The target was a GOLD domain-containing protein from Leeuwenhoekiella.

Target sequence: MKIKTLFLIFSAFIAFSCDSISKTTTEESEECIKIETAYVSEVTGELEIEAGSTLDLTVSFPVMSGCGRFNEFKESVSGKTITIEVEAIYEGCICTMDIPIRTTTYAFKPSEKGDYTLKFKSSDSDYIEKTITVN

Starting nanobody (VHH), numbered sequentially along the chain: QWQLVESGGGLVQAGGSLRLSCTASGFIFSKYFMGWYRQTAGNEREWVAFILTYGAELYADSVKGRFTISRDNAKNTVYLQMNSLKPEDTAVYYCAAMGVGPDSELHWGQGTPVTVSS

Here is the predicted structure of the unmutated complex.
Amino acid sequence: MKIKTLFLIFSAFIAFSCDSISKTTTEESEECIKIETAYVSEVTGELEIEAGSTLDLTVSFPVMSGCGRFNEFKESVSGKTITIEVEAIYEGCICTMDIPIRTTTYAFKPSEKGDYTLKFKSSDSDYIEKTITVN
Amino acid sequence: QWQLVESGGGLVQAGGSLRLSCTASGFIFSKYFMGWYRQTAGNEREWVAFILTYGAELYADSVKGRFTISRDNAKNTVYLQMNSLKPEDTAVYYCAAMGVGPDSELHWGQGTPVTVSS
Repeated sequence: MKIKTLFLIFSAFIAFSCDSISKTTTEESEECIKIETAYVSEVTGELEIEAGSTLDLTVSFPVMSGCGRFNEFKESVSGKTITIEVEAIYEGCICTMDIPIRTTTYAFKPSEKGDYTLKFKSSDSDYIEKTITVN
Repeated sequence: QWQLVESGGGLVQAGGSLRLSCTASGFIFSKYFMGWYRQTAGNEREWVAFILTYGAELYADSVKGRFTISRDNAKNTVYLQMNSLKPEDTAVYYCAAMGVGPDSELHWGQGTPVTVSS
């Protein structure tokens, strides 16, 4: 009186278990990726250039684990004031519990003569300001 | 020449608070990240909190919302306020100083033991 019910349960359990495990393998690598703002700790380089030249500034920023590295600059321009944030990317599920300092290059290419103010975000409310004289 | 001297460790009951202090000498304090690592028996040291030269505060996930770091550049001193302490916070706490550039080295104090009893 109940022989048909036992047969269906057996087949369903085996098929669903194997299929769901194999579908998730590619998503696991993406789950270990985070993107966060990094605070600039130091900016070095020349503070005076000629118009038409490119100034390379070295930007240092701590990352919160060994997996962190530079991703990109986020810029906002208002006249001769440029506000710059560093975005860090963290890739990996197993990372050292350390605060490494990374470096990257900010290329400054002014179109006009004058004094520019470059503001590198160094905390939630503070900036490292560099006045660049373009002659 | 470099000295980092921790104080304020001790025995406290779970749910209690401690304030660690670290007084530094032999370098220009305001030019360094200041922070704290901790080490439990049989494990590697882990960073706990750092305060950057321009005042940004970094916290390990395990202490966020319970610990607060601060610095007083006029006194060459960094503080760690530890609230809502748990038995797993039991460790030797080390004051640390790190330069801001790519060639920075990490410098340590001798450590101050903290024991949180249940």

All structures and binding outcomes described here were predicted by computation, and none was measured.

The L52F+P102N variant was predicted to bind the target far worse than the starting design. Originally, binder L52 in CDR2 rested against target P62, and binder P102 in CDR3 against target T103. The variant could not be placed reliably on the target, so its contacts were unknown. A bulkier ring at 52 or the loss of a rigid proline at 102 could have disturbed the fit, but the two effects were not separated. The starting design remained the incumbent.

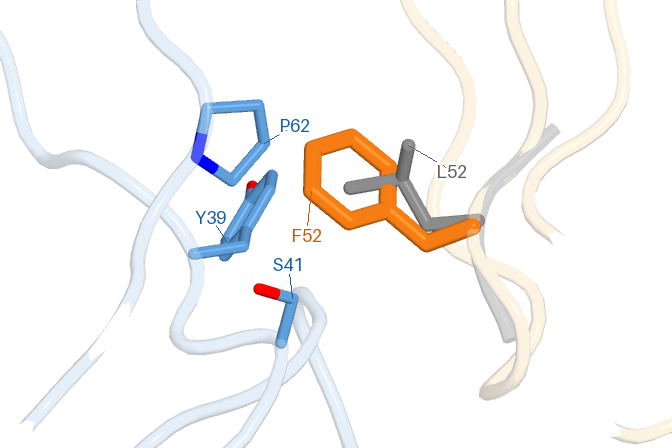
Binder mutation L52F near target Y39, S41 and P62, with the variant superimposed on the earlier design's pose, the old side chain in gray, the new one in orange and target residues in blue. These views use one predicted model apiece and draw its polar contacts as dashes; a bond that most other predictions lack is treated as absent in the text.

According to the model, I28T+Y54L+V100T likely enhanced binding. Binder position 28 in CDR1 made no consistent target contact as either residue. In CDR2, Y54 had touched target S122 and I128, whereas L54 touched only I128. In CDR3, T100 kept the backbone hydrogen bond that V100 had made to target S41 but no longer lay against target E42. Threonine retains the branched shape of valine and may have suited these polar neighbors better, although the contacts did not explain the gain. All three mutations were carried forward.

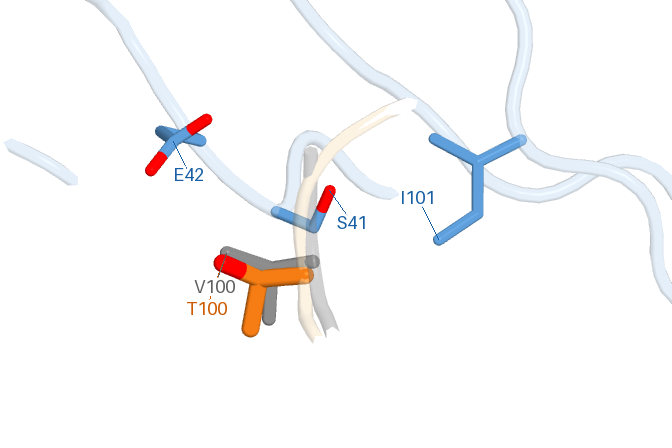
Binder mutation V100T with target S41, E42 and I101.

After L54R, the binder was expected to bind more tightly. Where leucine had reached only target I128, arginine packed against both S122 and I128, formed a salt bridge with target D126 and hydrogen-bonded to the backbone of target Y127. Its long aliphatic stem apparently preserved the nonpolar contact while delivering a charged, hydrogen-bonding tip to an acidic site. Binder T100 also gained packing against target S41. This variant became the incumbent.

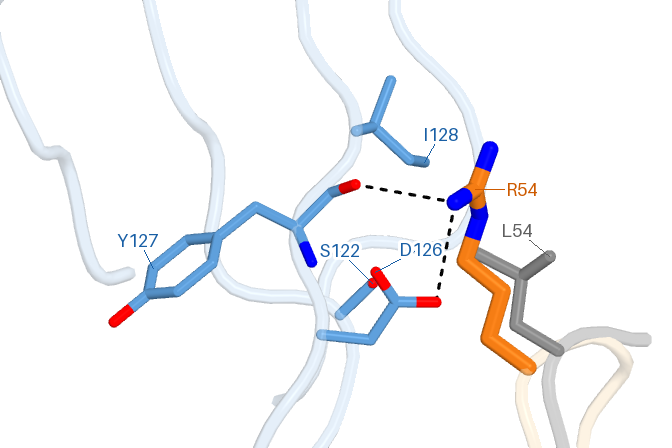
Binder mutation L54R with target S122, D126, Y127 and I128.

In the predictions, the F33M+M98R variant seemed to bind more strongly than the incumbent. In CDR1, F33 had contacted target S41 and P62, while M33 lay against the nonpolar pair P62 and I101. In CDR3, M98 had packed against target I99 and I101; R98 kept the I101 contact and hydrogen-bonded to the I99 backbone. Elsewhere, binder L52 and L58 settled against target P62, and binder T100 against target E42. A flexible methionine may have let the surfaces fit more closely, and arginine may have added a polar anchor, but neither could be credited alone. Both mutations were retained.

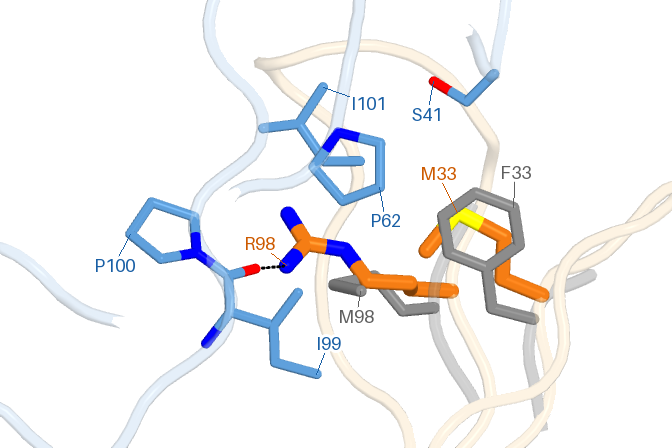
Binder mutations F33M+M98R with target S41, P62, I99, P100 and I101.

In terms of predicted binding, L52F alone made the binder far inferior to the incumbent. L52 had touched target P62, and phenylalanine reached both P62 and Y39. However, binder M33 lost its contact with target I101, and binder R54 no longer packed against target S122 and D126. The larger ring probably acted as a wedge, gaining a local contact while displacing other parts of the interface. Leucine was kept.

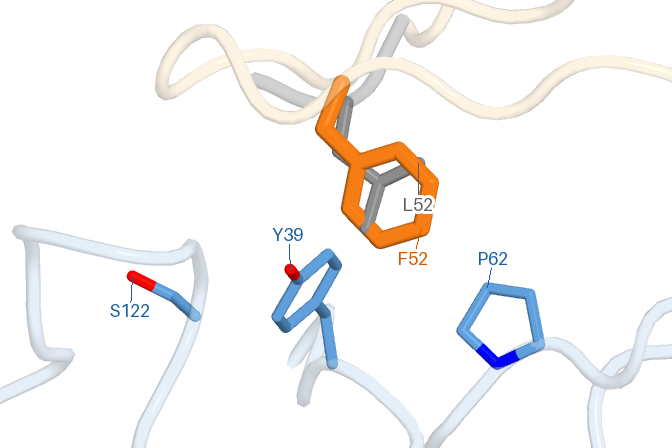
Binder mutation L52F with target Y39, P62 and S122.

The F50V+A56N+S104M variant was computed to bind much worse than the incumbent. In CDR2, F50 had packed against target I99, and A56 against target Y39 and S123, while S104 in CDR3 only grazed target I101. No dependable arrangement of the complex emerged for the variant. Shrinking F50 could have removed hydrophobic cover from target I99, although either accompanying mutation might also have contributed. None of the three was adopted.

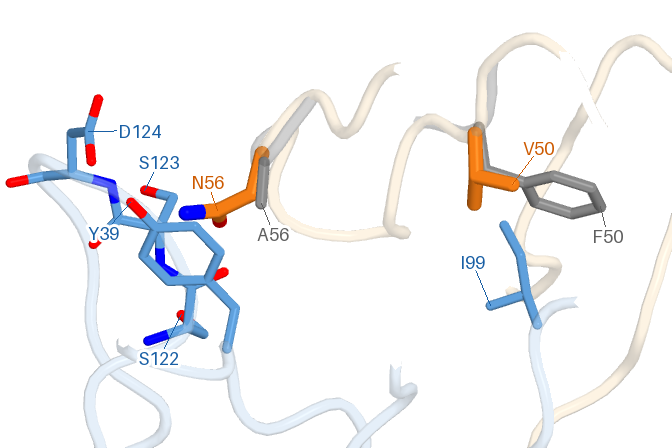
Binder mutations F50V+A56N, overlaid on the earlier design's pose, with target Y39, I99 and S123.

The model indicated that L52Y+G101R likely diminished binding by a large margin. Y52 extended the leucine's contact with target P62 to Y39 and S41. In CDR3, G101 had only brushed target E42, S60 and I101, whereas R101 packed against E42 and formed a salt bridge with it. Despite these additions, binder M33 and R54 lost the same packing as with L52F alone. That repetition suggested that the aromatic ring at 52 was the main problem and that the new charge pair could not compensate. The incumbent was unchanged.

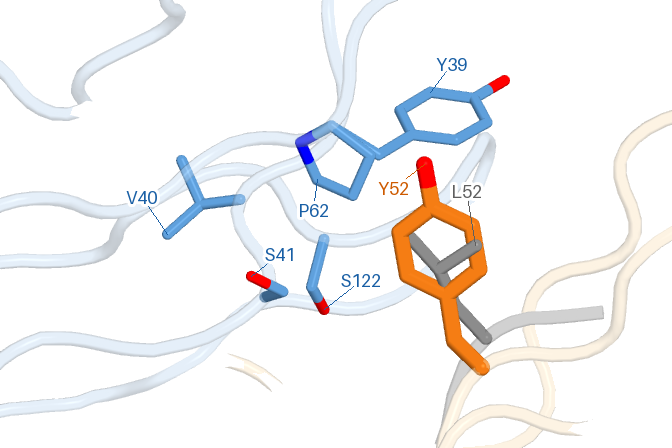
Binder mutation L52Y with target Y39, V40, S41, P62 and S122.

After A56L+G101A+S104G, the binder was predicted to bind far more loosely. L56 touched target Y39 and S123, as alanine had. Binder A101 remained only marginally in contact with the target, and G104 gave up the serine's faint contact with target I101. Binder L58 gained packing against target M64, and binder R98 a salt bridge with target D98. However, binder M33 left target P62, and R54 lost its packing against target S122 and D126. A branched side chain at 56 or altered CDR3 flexibility may have shifted the binder on the target. The variant was set aside.

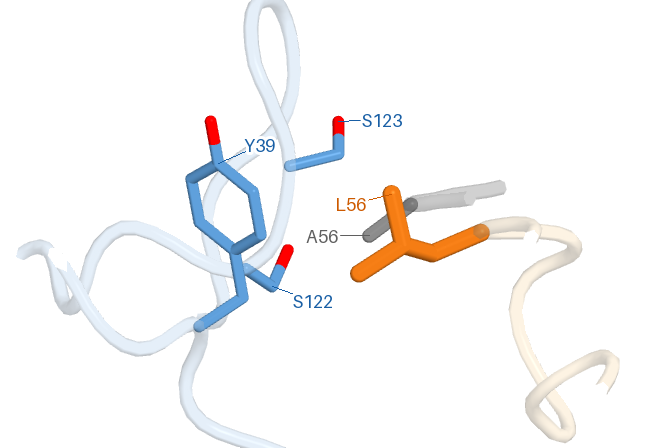
Binder mutation A56L with target Y39, S122 and S123.

The modelled R98W variant appeared to bind much less strongly than the incumbent. Tryptophan lay across target I99, P100 and I101 but did not reproduce the arginine's hydrogen bond to the I99 backbone. Binder L58 moved from target P62 to Y39, and binder P102 lost contact with target I101. Although the side chains in this stretch of the target are nonpolar, its backbone offers a hydrogen-bonding partner, which a slender, flexible donor probably suited better than a rigid indole. R98 stayed.

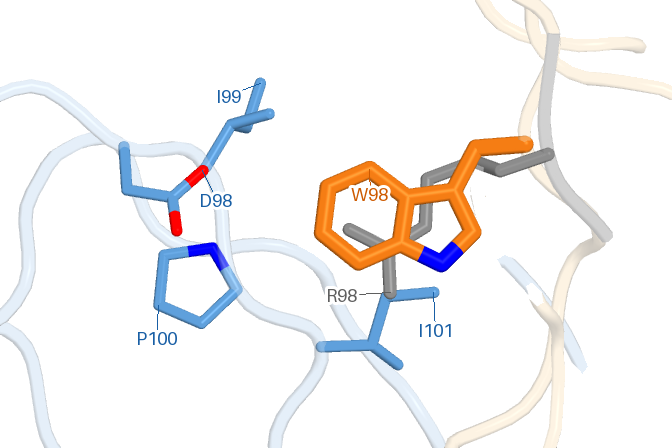
Binder mutation R98W with target D98, I99, P100 and I101.

For binding the target, M33V was predicted to leave the binder far inferior to the incumbent. Methionine had spanned target P62 and I101, whereas valine made no persistent target contact. Binder R54 also lost packing against target D126, while binder L58 gained a contact with target Y39. Both methionine and valine are hydrophobic, so the shorter, branched side chain most likely lacked the necessary reach. M33 was retained.

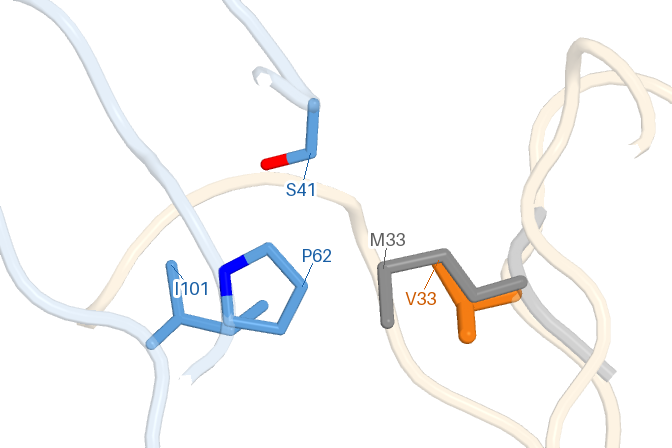
Binder mutation M33V with target S41, P62 and I101.

The R54W+T100K+P102W variant was expected to bind far worse than the incumbent. Binder R54 had engaged target S122, D126, Y127 and I128, binder T100 had hydrogen-bonded to target S41 and E42, and binder P102 had rested on target I101 and T103. The variant's position on the target was too uncertain for contacts to be assigned. Tryptophan could not have supplied the salt bridge at 54, and the larger CDR3 residues may have crowded the interface, but their separate effects were unresolved. The incumbent stood.

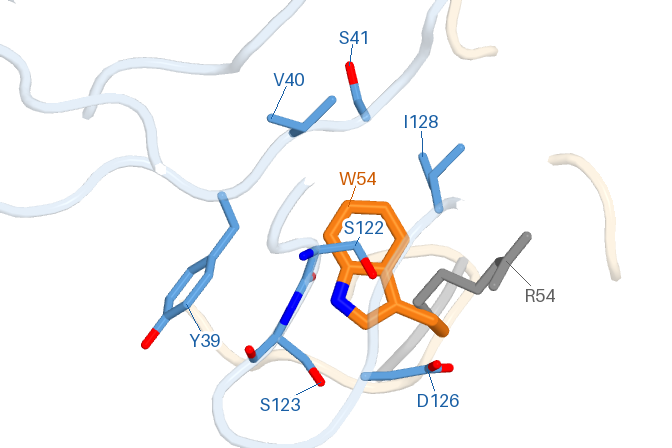
Binder mutation R54W, superimposed on the earlier design's pose, with target residues including Y39, S122, D126 and I128.

By the model's account, R54Y+T100V, which restored two starting residues, likely diminished binding. Y54 still packed against target S122 and I128 but lacked the salt bridge to D126 and the hydrogen bond to the Y127 backbone. V100 preserved the backbone hydrogen bond to target S41 and the packing against S41 and E42, but lost the threonine's hydrogen bond to E42. Binder M33 also lost contact with target I101. With much of the packing intact, the missing polar interactions were a plausible cause. R54 and T100 were kept.

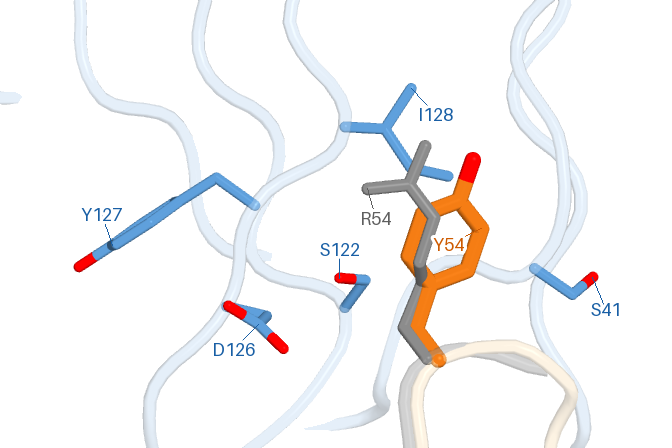
Binder mutation R54Y with target S41, S122, D126, Y127 and I128.

After G101N, the binder was predicted to bind about as before. Glycine had only skimmed target E42, S60 and I101, while asparagine packed against E42 and hydrogen-bonded to it. The new bond may have been offset by the cost of stripping water from the polar groups or of constraining the loop. The mutation was not carried forward.

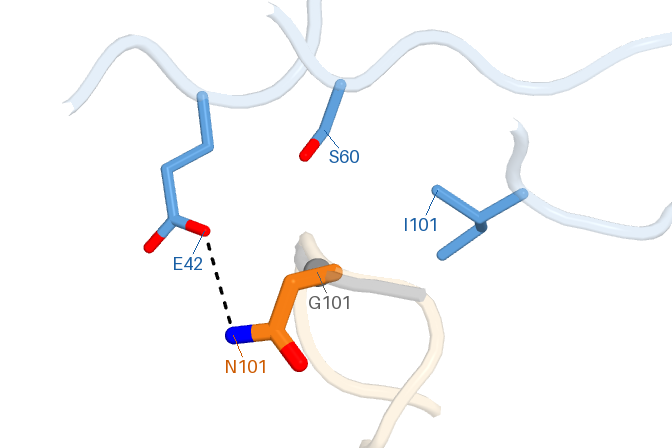
Binder mutation G101N with target E42, S60 and I101.

It seemed from the computation that the R54T+L58Q variant bound far less strongly than the incumbent. T54 touched target S122 and hydrogen-bonded to its backbone, but did not reach the arginine's other partners, D126, Y127 and I128. Also in CDR2, Q58 contacted target Y39 and M64 in place of the leucine's P62, and binder M33 lost P62 as well. Both the shorter reach at 54 and the reduced hydrophobic cover of target P62 could have mattered. Neither mutation was adopted.

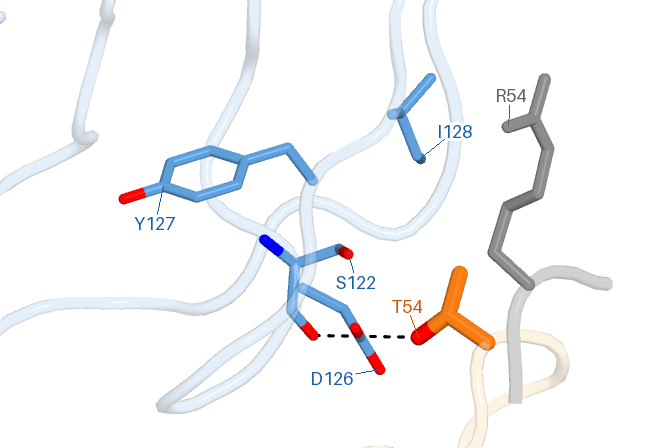
Binder mutation R54T with target S122, D126, Y127 and I128.

In terms of modelled binding, A56Q put the binder roughly on par with the incumbent. Glutamine kept the alanine's contacts with target Y39 and S123 and added a hydrogen bond to the backbone of target D124. Binder L58 shifted from target P62 to Y39, while binder R54 and T100 lost packing against target D126 and E42, respectively. Gains and losses may have cancelled. This tolerance suggested that size at 56 did not by itself explain the variants containing A56N or A56L. Alanine was retained.

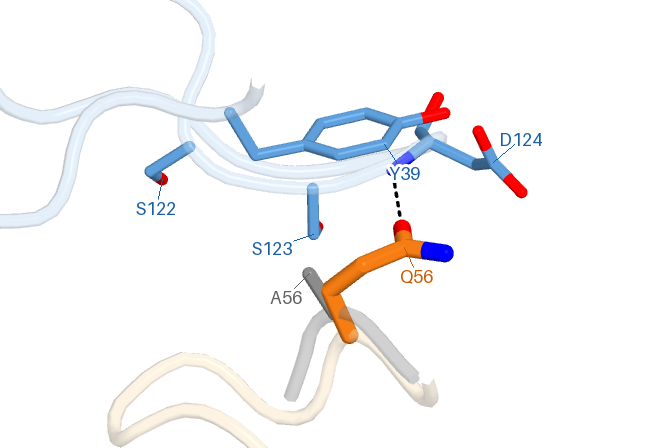
Binder mutation A56Q with target Y39, S122, S123 and D124.

The best design overall carried I28T+F33M+Y54R+M98R+V100T relative to the start. It was predicted to bind far better than the starting nanobody, and its interface was modelled with confidence.

Final sequence: QWQLVESGGGLVQAGGSLRLSCTASGFTFSKYMMGWYRQTAGNEREWVAFILTRGAELYADSVKGRFTISRDNAKNTVYLQMNSLKPEDTAVYYCAARGTGPDSELHWGQGTPVTVSS

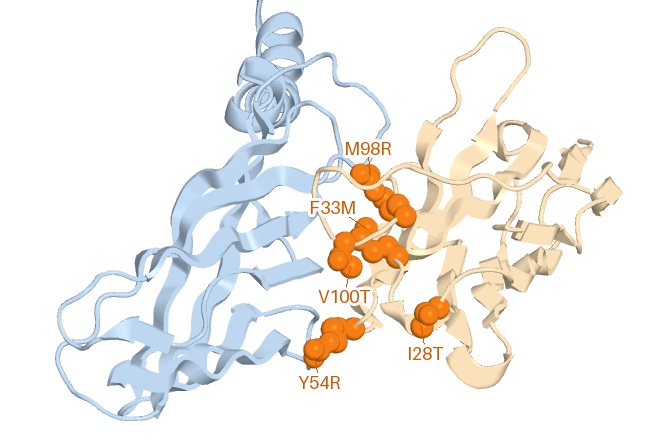
The whole final complex, with the target in pale blue, the binder in pale orange and the side chains that differ from the start as orange spheres.

Taken together, the predictions favored a binder that covered the target's nonpolar P62, M64, M97, I99 and I101 with well-fitted side chains. Around target P62, this meant a long, flexible hydrophobic residue at binder position 33 and leucine at 52, supported by L58. Binder F50 covered target I99, and binder P102 covered target I101 and T103, although positions 50, 58 and 102 were never varied alone. The unmutated framework also contributed. Binder W47 packed against target M64, M97, D98 and I99 and hydrogen-bonded to the M64 and M97 backbones, binder E46 touched target M97, and binder Y37 hydrogen-bonded to target D98.

Around this patch, the predictions favored hydrogen-bond donors of suitable length. The clearest case was arginine at binder position 54, which reached target D126 and the Y127 backbone. Arginine at 98 served the backbone of target I99, and threonine at 100 suited target S41 and E42, though it was only ever changed alongside other positions. Glutamine at 56 and asparagine at 101 were tolerated without predicted benefit. The predictions disfavored aromatic rings at 52, a short branched residue at 33 and tryptophan at 98, and more generally any added bulk that won a local contact at the expense of the surrounding fit.